The target is a bacterial heavy metal transporter, or possibly one domain of it.

Target sequence: MEKKTYSVPAISCGHCVRAIVNELEDLPGVGQITGDADGKTVTVSFEAPATPDLIQSKLAEIGYPAAALS

Starting nanobody, numbered sequentially like the target: QVQLQESGGGLVQAGGSLRLSCAAAGRTDGINNMGWFRQAPGKEREFVGTMRWRYGSTYYADSVKGRFIISRDNAKNTVYLQMNSLKPEDTAVYYCAATIFDDEKDRLDPYWGQGTQVTVSS

Structure prediction before any mutation:
């Protein structure tokens, strides 16, 4: 299982983190998710069929465009 | 402010079954996920499975699918891991893991139990 942290500048509060988590949890292959509204980051653990590109595309789709940090 | 306590570990023969429990205590209002990781000697901690707390849906690592079943007791904030058809390769320390949202910090943070040993003899 891989782990990546995403910078998500559009995050402004805890509600943003909750919305992101709810949407990403529905993707096949996504495991544990953590997030920090102050740091504007979300960390996602995942495996196939989920990929970094699919996660990033989903984030953009829901209005939270992101860049992978690691 | 949050404590996770595992129980139910022990020694079991290959092909046997064992059920682990993990109870959450303290500030548990924001539980997002509860589930399990494990760590075999000399190996990195690996994901086993989790339950999404909102709807009760489950997700498992491929290595345990069809053999392990996660369930919960909502009234006790407790998650269970039913382990069937155990193999020596399942020998590890099993850790309860939760993600819990902290409204004061606007963070979804991970929390870990102390671990419980499971040993599967051949």
């Amino acid at each position: 299982m891989e782990k990546k942290t995403y910078s998500v500048p559009a995050i402004s509060c805890g509600h943003c983190v909750r919305a992101i988590v709810n949407e990403l949890e529905d993707l096949p292959g996504v495991g544990q998710i953590t997030g920090d509204a102050d740091g504007k980051t979300v960390t996602v653990s995942f495996e196939a069929p989920a990929t970094p590109d699919l996660i990033q595309s989903k984030l953009a789709e829901i209005g939270y465009p992101a860049a992978a940090l690691s | 402010q949050v404590q996770l306590q595992e129980s139910g570990g022990g020694l079991v023969q290959a092909g046997g079954s064992l059920r682990l429990s993990c109870a959450a205590a303290g500030r548990t209002d924001g539980i997002n996920n509860m589930g399990w990781f494990r760590q075999a000697p000399g190996k990195e901690r690996e994901f086993v499975g989790t339950m999404r707390w909102r709807y009760g849906s489950t997700y498992y690592a491929d290595s345990v699918k069809g053999r392990f079943i996660i369930s919960r007791d909502n009234a006790k904030n407790t998650v269970y891991l039913q382990m069937n058809s155990l193999k020596p390769e399942d020998t590890a320390v099993y850790y309860c893991a939760a993600t819990i949202f902290d409204d004061e910090k606007d963070r979804l943070d991970p929390y870990w139990g102390q671990g419980t040993q499971v040993t599967v003899s051949s």

All structures and binding outcomes here were computed, not measured.

## Design 1

Putting T99→N into the binder's CDR3 sharply lowered predicted affinity. Threonine had packed against target Q32, and with asparagine the complex could not be modelled reliably. In these surroundings, the branched side chain may have supplied a fit that asparagine could not. The starting sequence remained the template.

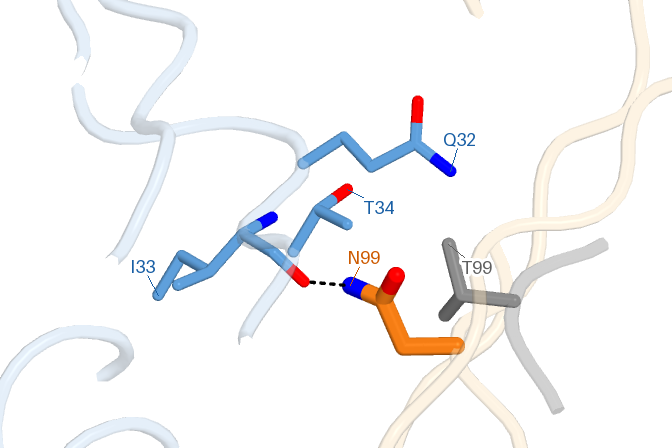
T99→N near target Q32, I33 and T34, with old side chain gray, new orange and target residues blue. Dashes in these pictures mark polar contacts in a single prediction; the text counts only contacts that most of the models share.

## Design 2

The prediction for N32→Y with N33→Y, both in CDR1, was much weaker binding. Binder N32 had hydrogen-bonded to E25 on a target helix, which N33 only grazed. No dependable pose emerged, perhaps because two rings crowded that carboxylate, and the pair was dropped.

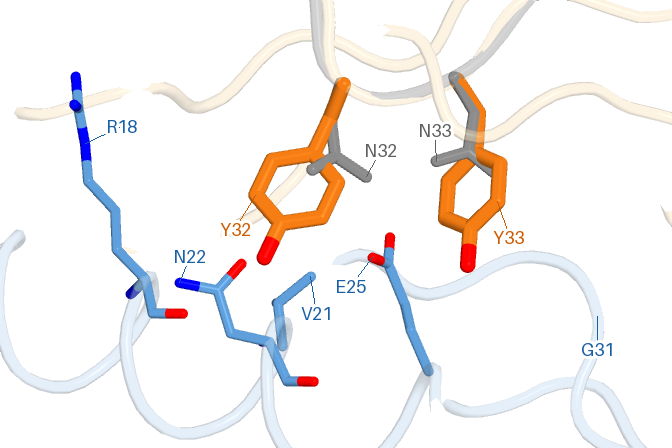
N32→Y and N33→Y, laid onto the template's pose, near target N22 and E25.

## Design 3

Following R54→V and Y59→F in CDR2, the binder was predicted to bind more weakly. Binder R54 had no stable contact, while Y59 lay against target G29 and G31 and hydrogen-bonded to E47. Phenylalanine lacks the hydroxyl for that bond, but the new pose was uncertain and either edit could have been responsible. Neither was kept.

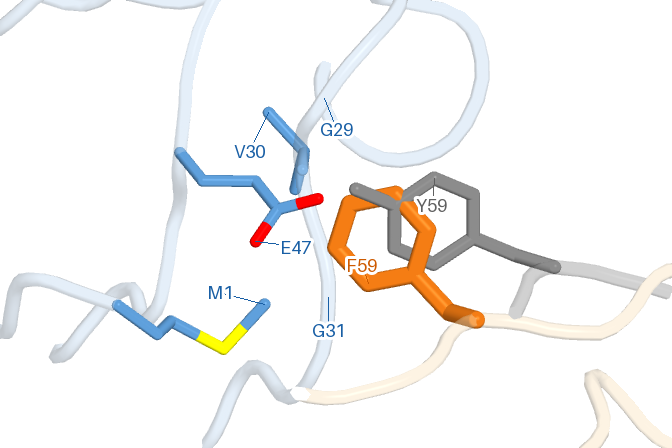
Y59→F near target G29, G31 and E47.

## Design 4

With Y59→L and the CDR3 edit K105→R, the complex was expected to form about as readily as before. Leucine lost the bond to target E47 and only skimmed G29 through G31, while arginine, like lysine, brushed D38. Binder D106 gained packing on target C13 and a hydrogen bond to the G14 backbone, possibly compensating. The E47 bond thus looked dispensable, and the template stayed.

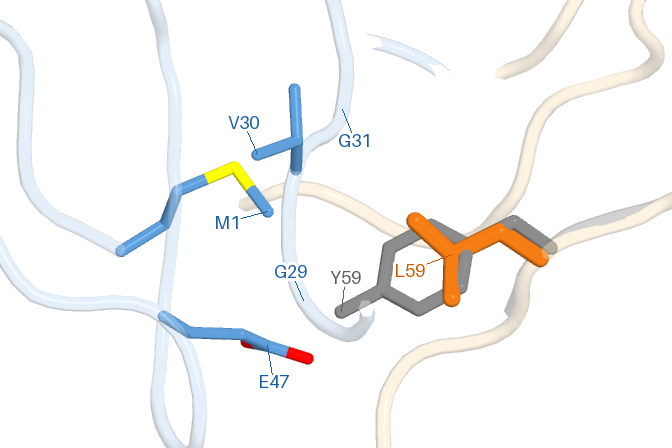
Y59→L near target G29, V30, G31 and E47.

## Design 5

For D106→V in CDR3, the computed consequence was far worse binding. Aspartate had packed on target G14 and made a backbone-to-backbone hydrogen bond with A37. Valine gave no trustworthy pose and was discarded. Its branching close to the main chain may have disfavored the loop shape that bond needed.

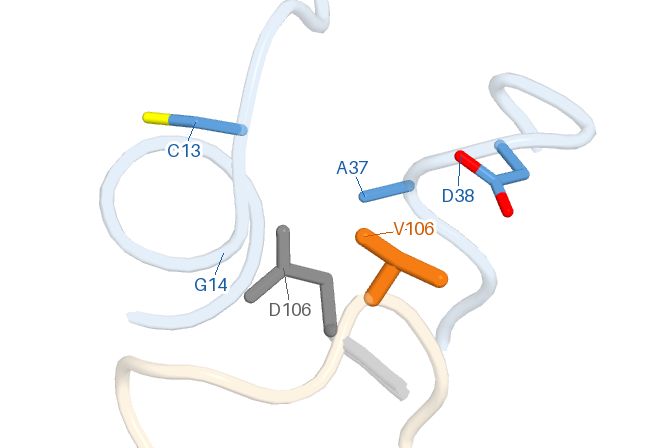
D106→V near target G14 and A37.

## Design 6

When N33→R went into the binder, predicted affinity fell steeply. Asparagine had only just reached target E25. Arginine might in principle pair with that glutamate, but no reliable pose was found, suggesting that the position lacked room for a large side chain. The edit was dropped.

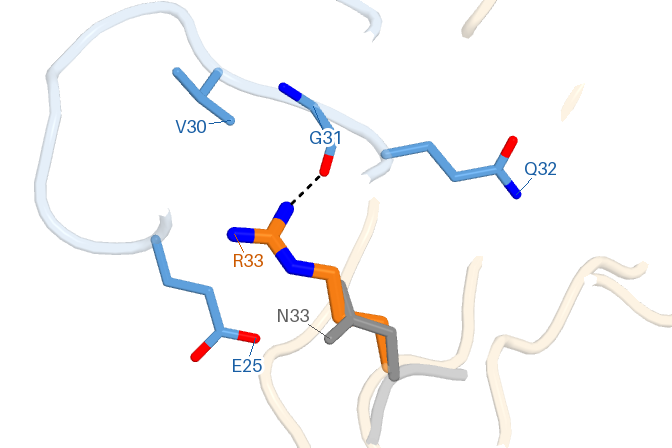
N33→R near target E25, V30 and G31.

## Design 7

The models suggested that N32→S with R52→L greatly weakened binding. Both original residues met target E25, N32 through a hydrogen bond and CDR2's R52 through packing. A shorter serine and a nonpolar leucine plausibly left that acid poorly partnered, though the pose was too uncertain to tell. The template was unchanged.

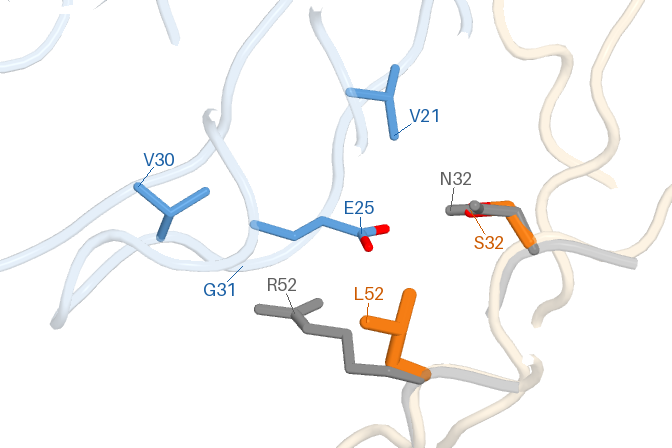
N32→S and R52→L, laid onto the template's pose, near target V21 and E25.

## Design 8

After N33→R and D103→N, modelled binding was much weaker, with no convincing pose. Binder N33 had grazed target E25, and D103 in CDR3 had formed a salt bridge with R18, which neutral asparagine cannot do. Since N33→R had been damaging alone, the cost of losing that charge remained unknown. Both edits were discarded.

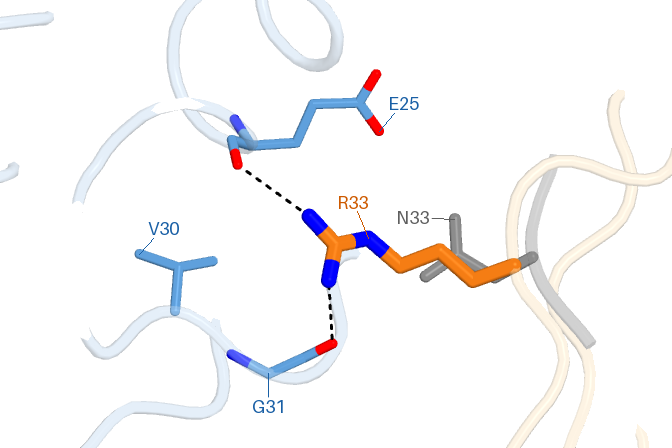
N33→R near target E25, V30 and G31.

## Design 9

With F101→Y and L108→W in CDR3, the complex was predicted to form far less readily. Binder F101 had packed on target G14 and R18. L108 had packed on V21 and T34, and its backbone bonded to that of G35. An added hydroxyl or the bulkier indole may have spoiled this fit, but no credible pose remained to inspect, and neither edit survived.

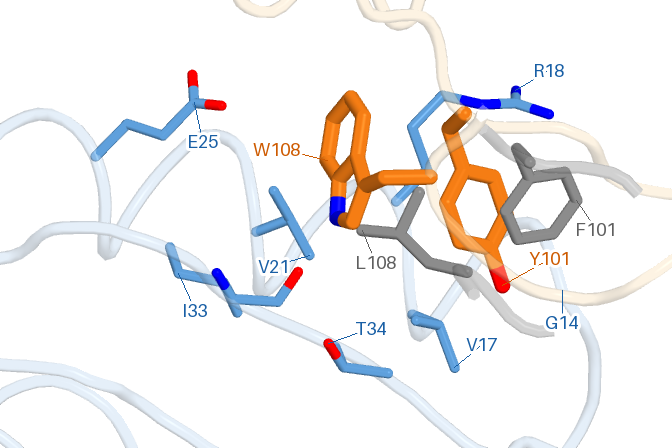
F101→Y and L108→W near target R18, V21 and T34.

## Design 10

For D106→G with P110→E, both in CDR3, the computed result was improved binding. Glycine gave up the packing on target G14 but retained the backbone bond to A37. Glutamate packed on target T34, as proline had, and added a hydrogen bond to Q32. Backbone freedom, the new bond or both may have helped, and this design became the template.

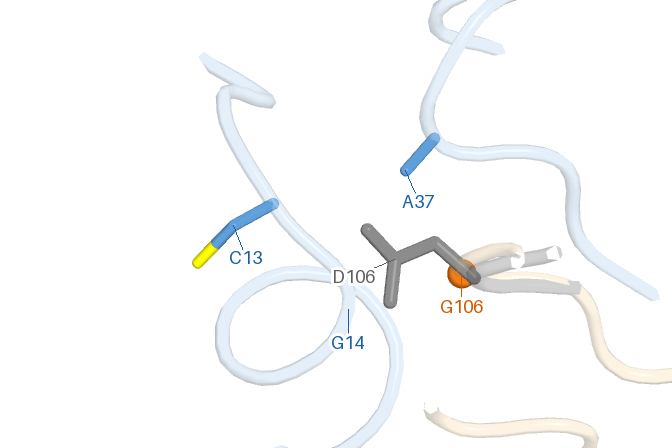
D106→G near target C13, G14 and A37.

## Design 11

Introducing N32→K and R107→H lowered predicted affinity severely. Binder N32 had hydrogen-bonded to target E25, while R107 in CDR3 packed against D36 and formed a salt bridge with it. Histidine, shorter and mostly neutral, would replace that bridge poorly, and lysine may have been too long for its site. The pose was unresolved, and both edits were dropped.

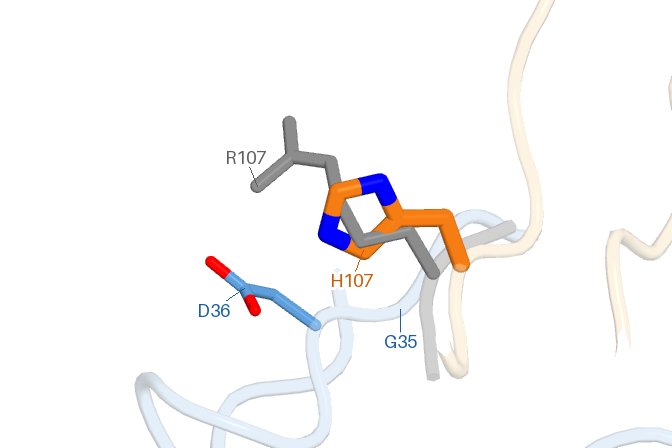
R107→H near target G35 and D36.

## Design 12

The calculation indicated that K105→H with E110→Q weakened binding. Histidine lost lysine's marginal contact with target D38. Glutamine only brushed target Q32 and T34, losing glutamate's hydrogen bond, and binder T99 stopped packing on Q32. Loosening along that strand seemed the likelier cause, although the edits were not separated. The template stood.

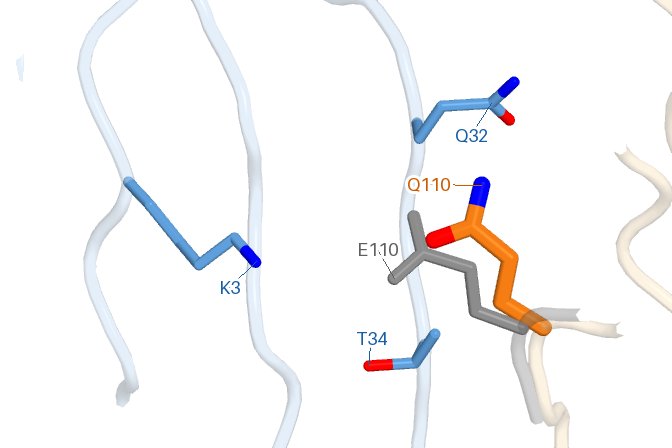
E110→Q near target K3, Q32 and T34.

## Design 13

Following T99→N, now on the template carrying G106 and E110, predicted binding was much weaker. Asparagine traded threonine's packing on target Q32 for glancing contacts with Q32, I33 and T34. Binder N33 gained a hydrogen bond to Q32, but R52 lost its salt bridge with target E25. The amide apparently found no firm partner in this setting, and it was not kept.

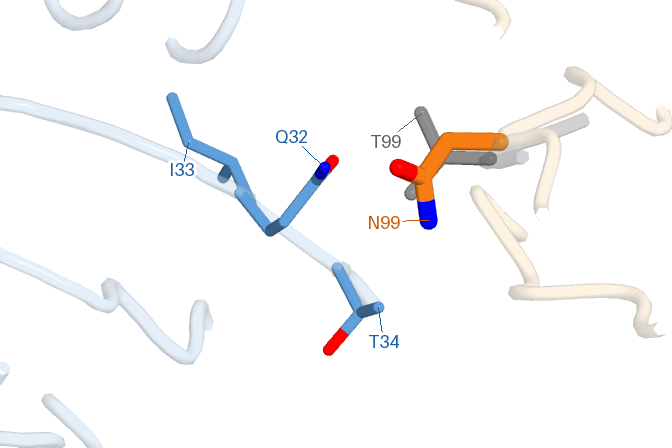
T99→N near target Q32, I33 and T34.

## Design 14

With T50→A in CDR2, the complex was expected to form more readily. Neither residue had a lasting target contact, but binder Y59 shifted its packing from target G29 to G31. The smaller side chain may have let its neighbors settle, though the contacts did not really explain the gain. A50 joined the template.

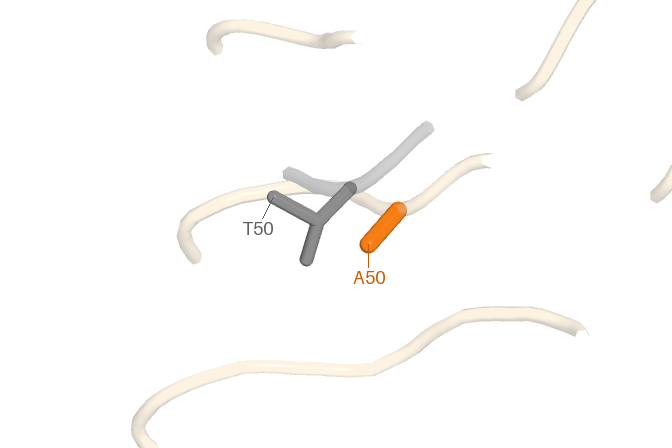
T50→A, with no target residue close enough to be drawn.

## Design 15

For D103→R with G106→M, the predicted consequence was a large loss of binding. The first edit replaced the salt bridge to target R18 with facing positive charges. The second added bulk where the binder's backbone had bonded to target A37. Either could explain the lack of a reliable pose, and neither was retained.

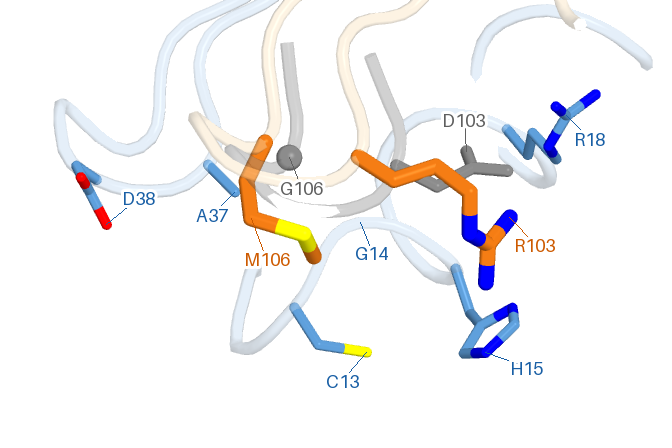
D103→R and G106→M, laid onto the template's pose, near target R18 and A37.

## Design 16

When A97→V and T99→N went into CDR3, predicted affinity rose. Valine lost alanine's faint contact with target Q32, while asparagine exchanged packing on Q32 for a hydrogen bond to the I33 backbone. Binder F47, in the framework, gained packing on Q32, and Y59 gained a hydrogen bond to it and packing on target M1. Asparagine had twice been harmful, so V97, the inherited A50 or both probably helped seat it. Both edits were kept.

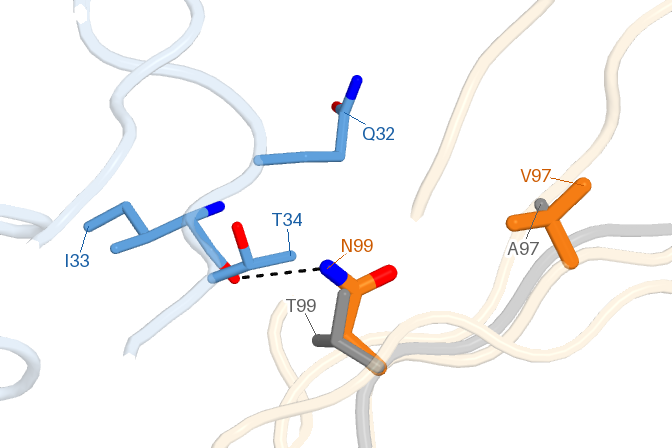
A97→V and T99→N near target Q32, I33 and T34.

## What the predictions favor

Design 16 was the best overall, carrying T50→A, A97→V, T99→N, D106→G and P110→E. Its interface was modelled confidently, and its predicted binding was far better than at the start.

Final sequence: QVQLQESGGGLVQAGGSLRLSCAAAGRTDGINNMGWFRQAPGKEREFVGAMRWRYGSTYYADSVKGRFIISRDNAKNTVYLQMNSLKPEDTAVYYCVANIFDDEKGRLDEYWGQGTQVTVSS

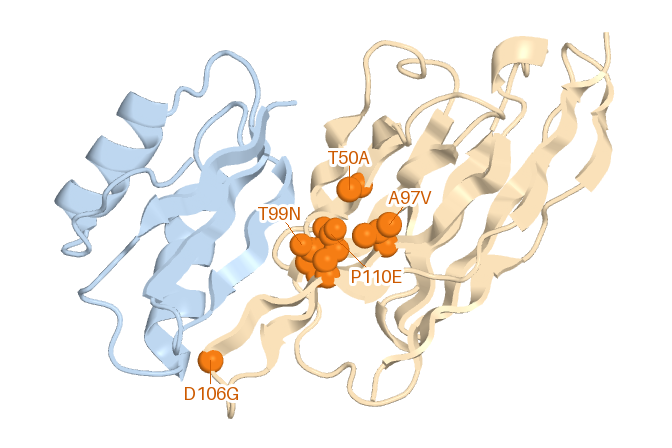
The final complex, with target pale blue, binder pale orange and side chains changed from the start as orange spheres.

The predictions favored a CDR3 that bonded to the target's backbone, with binder N99, L108 and G106 meeting I33, G35 and A37. Glycine suited 106, and glutamate at 110 belonged to the same favorable pair of edits. Asparagine suited 99 only alongside A50 and V97, neither of which held a direct contact.

Hydrophobic packing came from binder F101 on target V17, R18 and V21, and from L108 on V21, I33 and T34. Binder F47 and Y59 covered target M1 and Q32. Complementary polar groups completed the site: an acid at binder 103 for target R18, arginine at 107 for D36, N32 and R52 for E25, and R54 for N22.

The models argued against large side chains at binder 33 and bulky hydrophobic ones at 106. Enlarging 101 and 108, replacing N32 or removing the salt bridges also accompanied predicted losses, although those edits always came in pairs and their individual costs remained uncertain.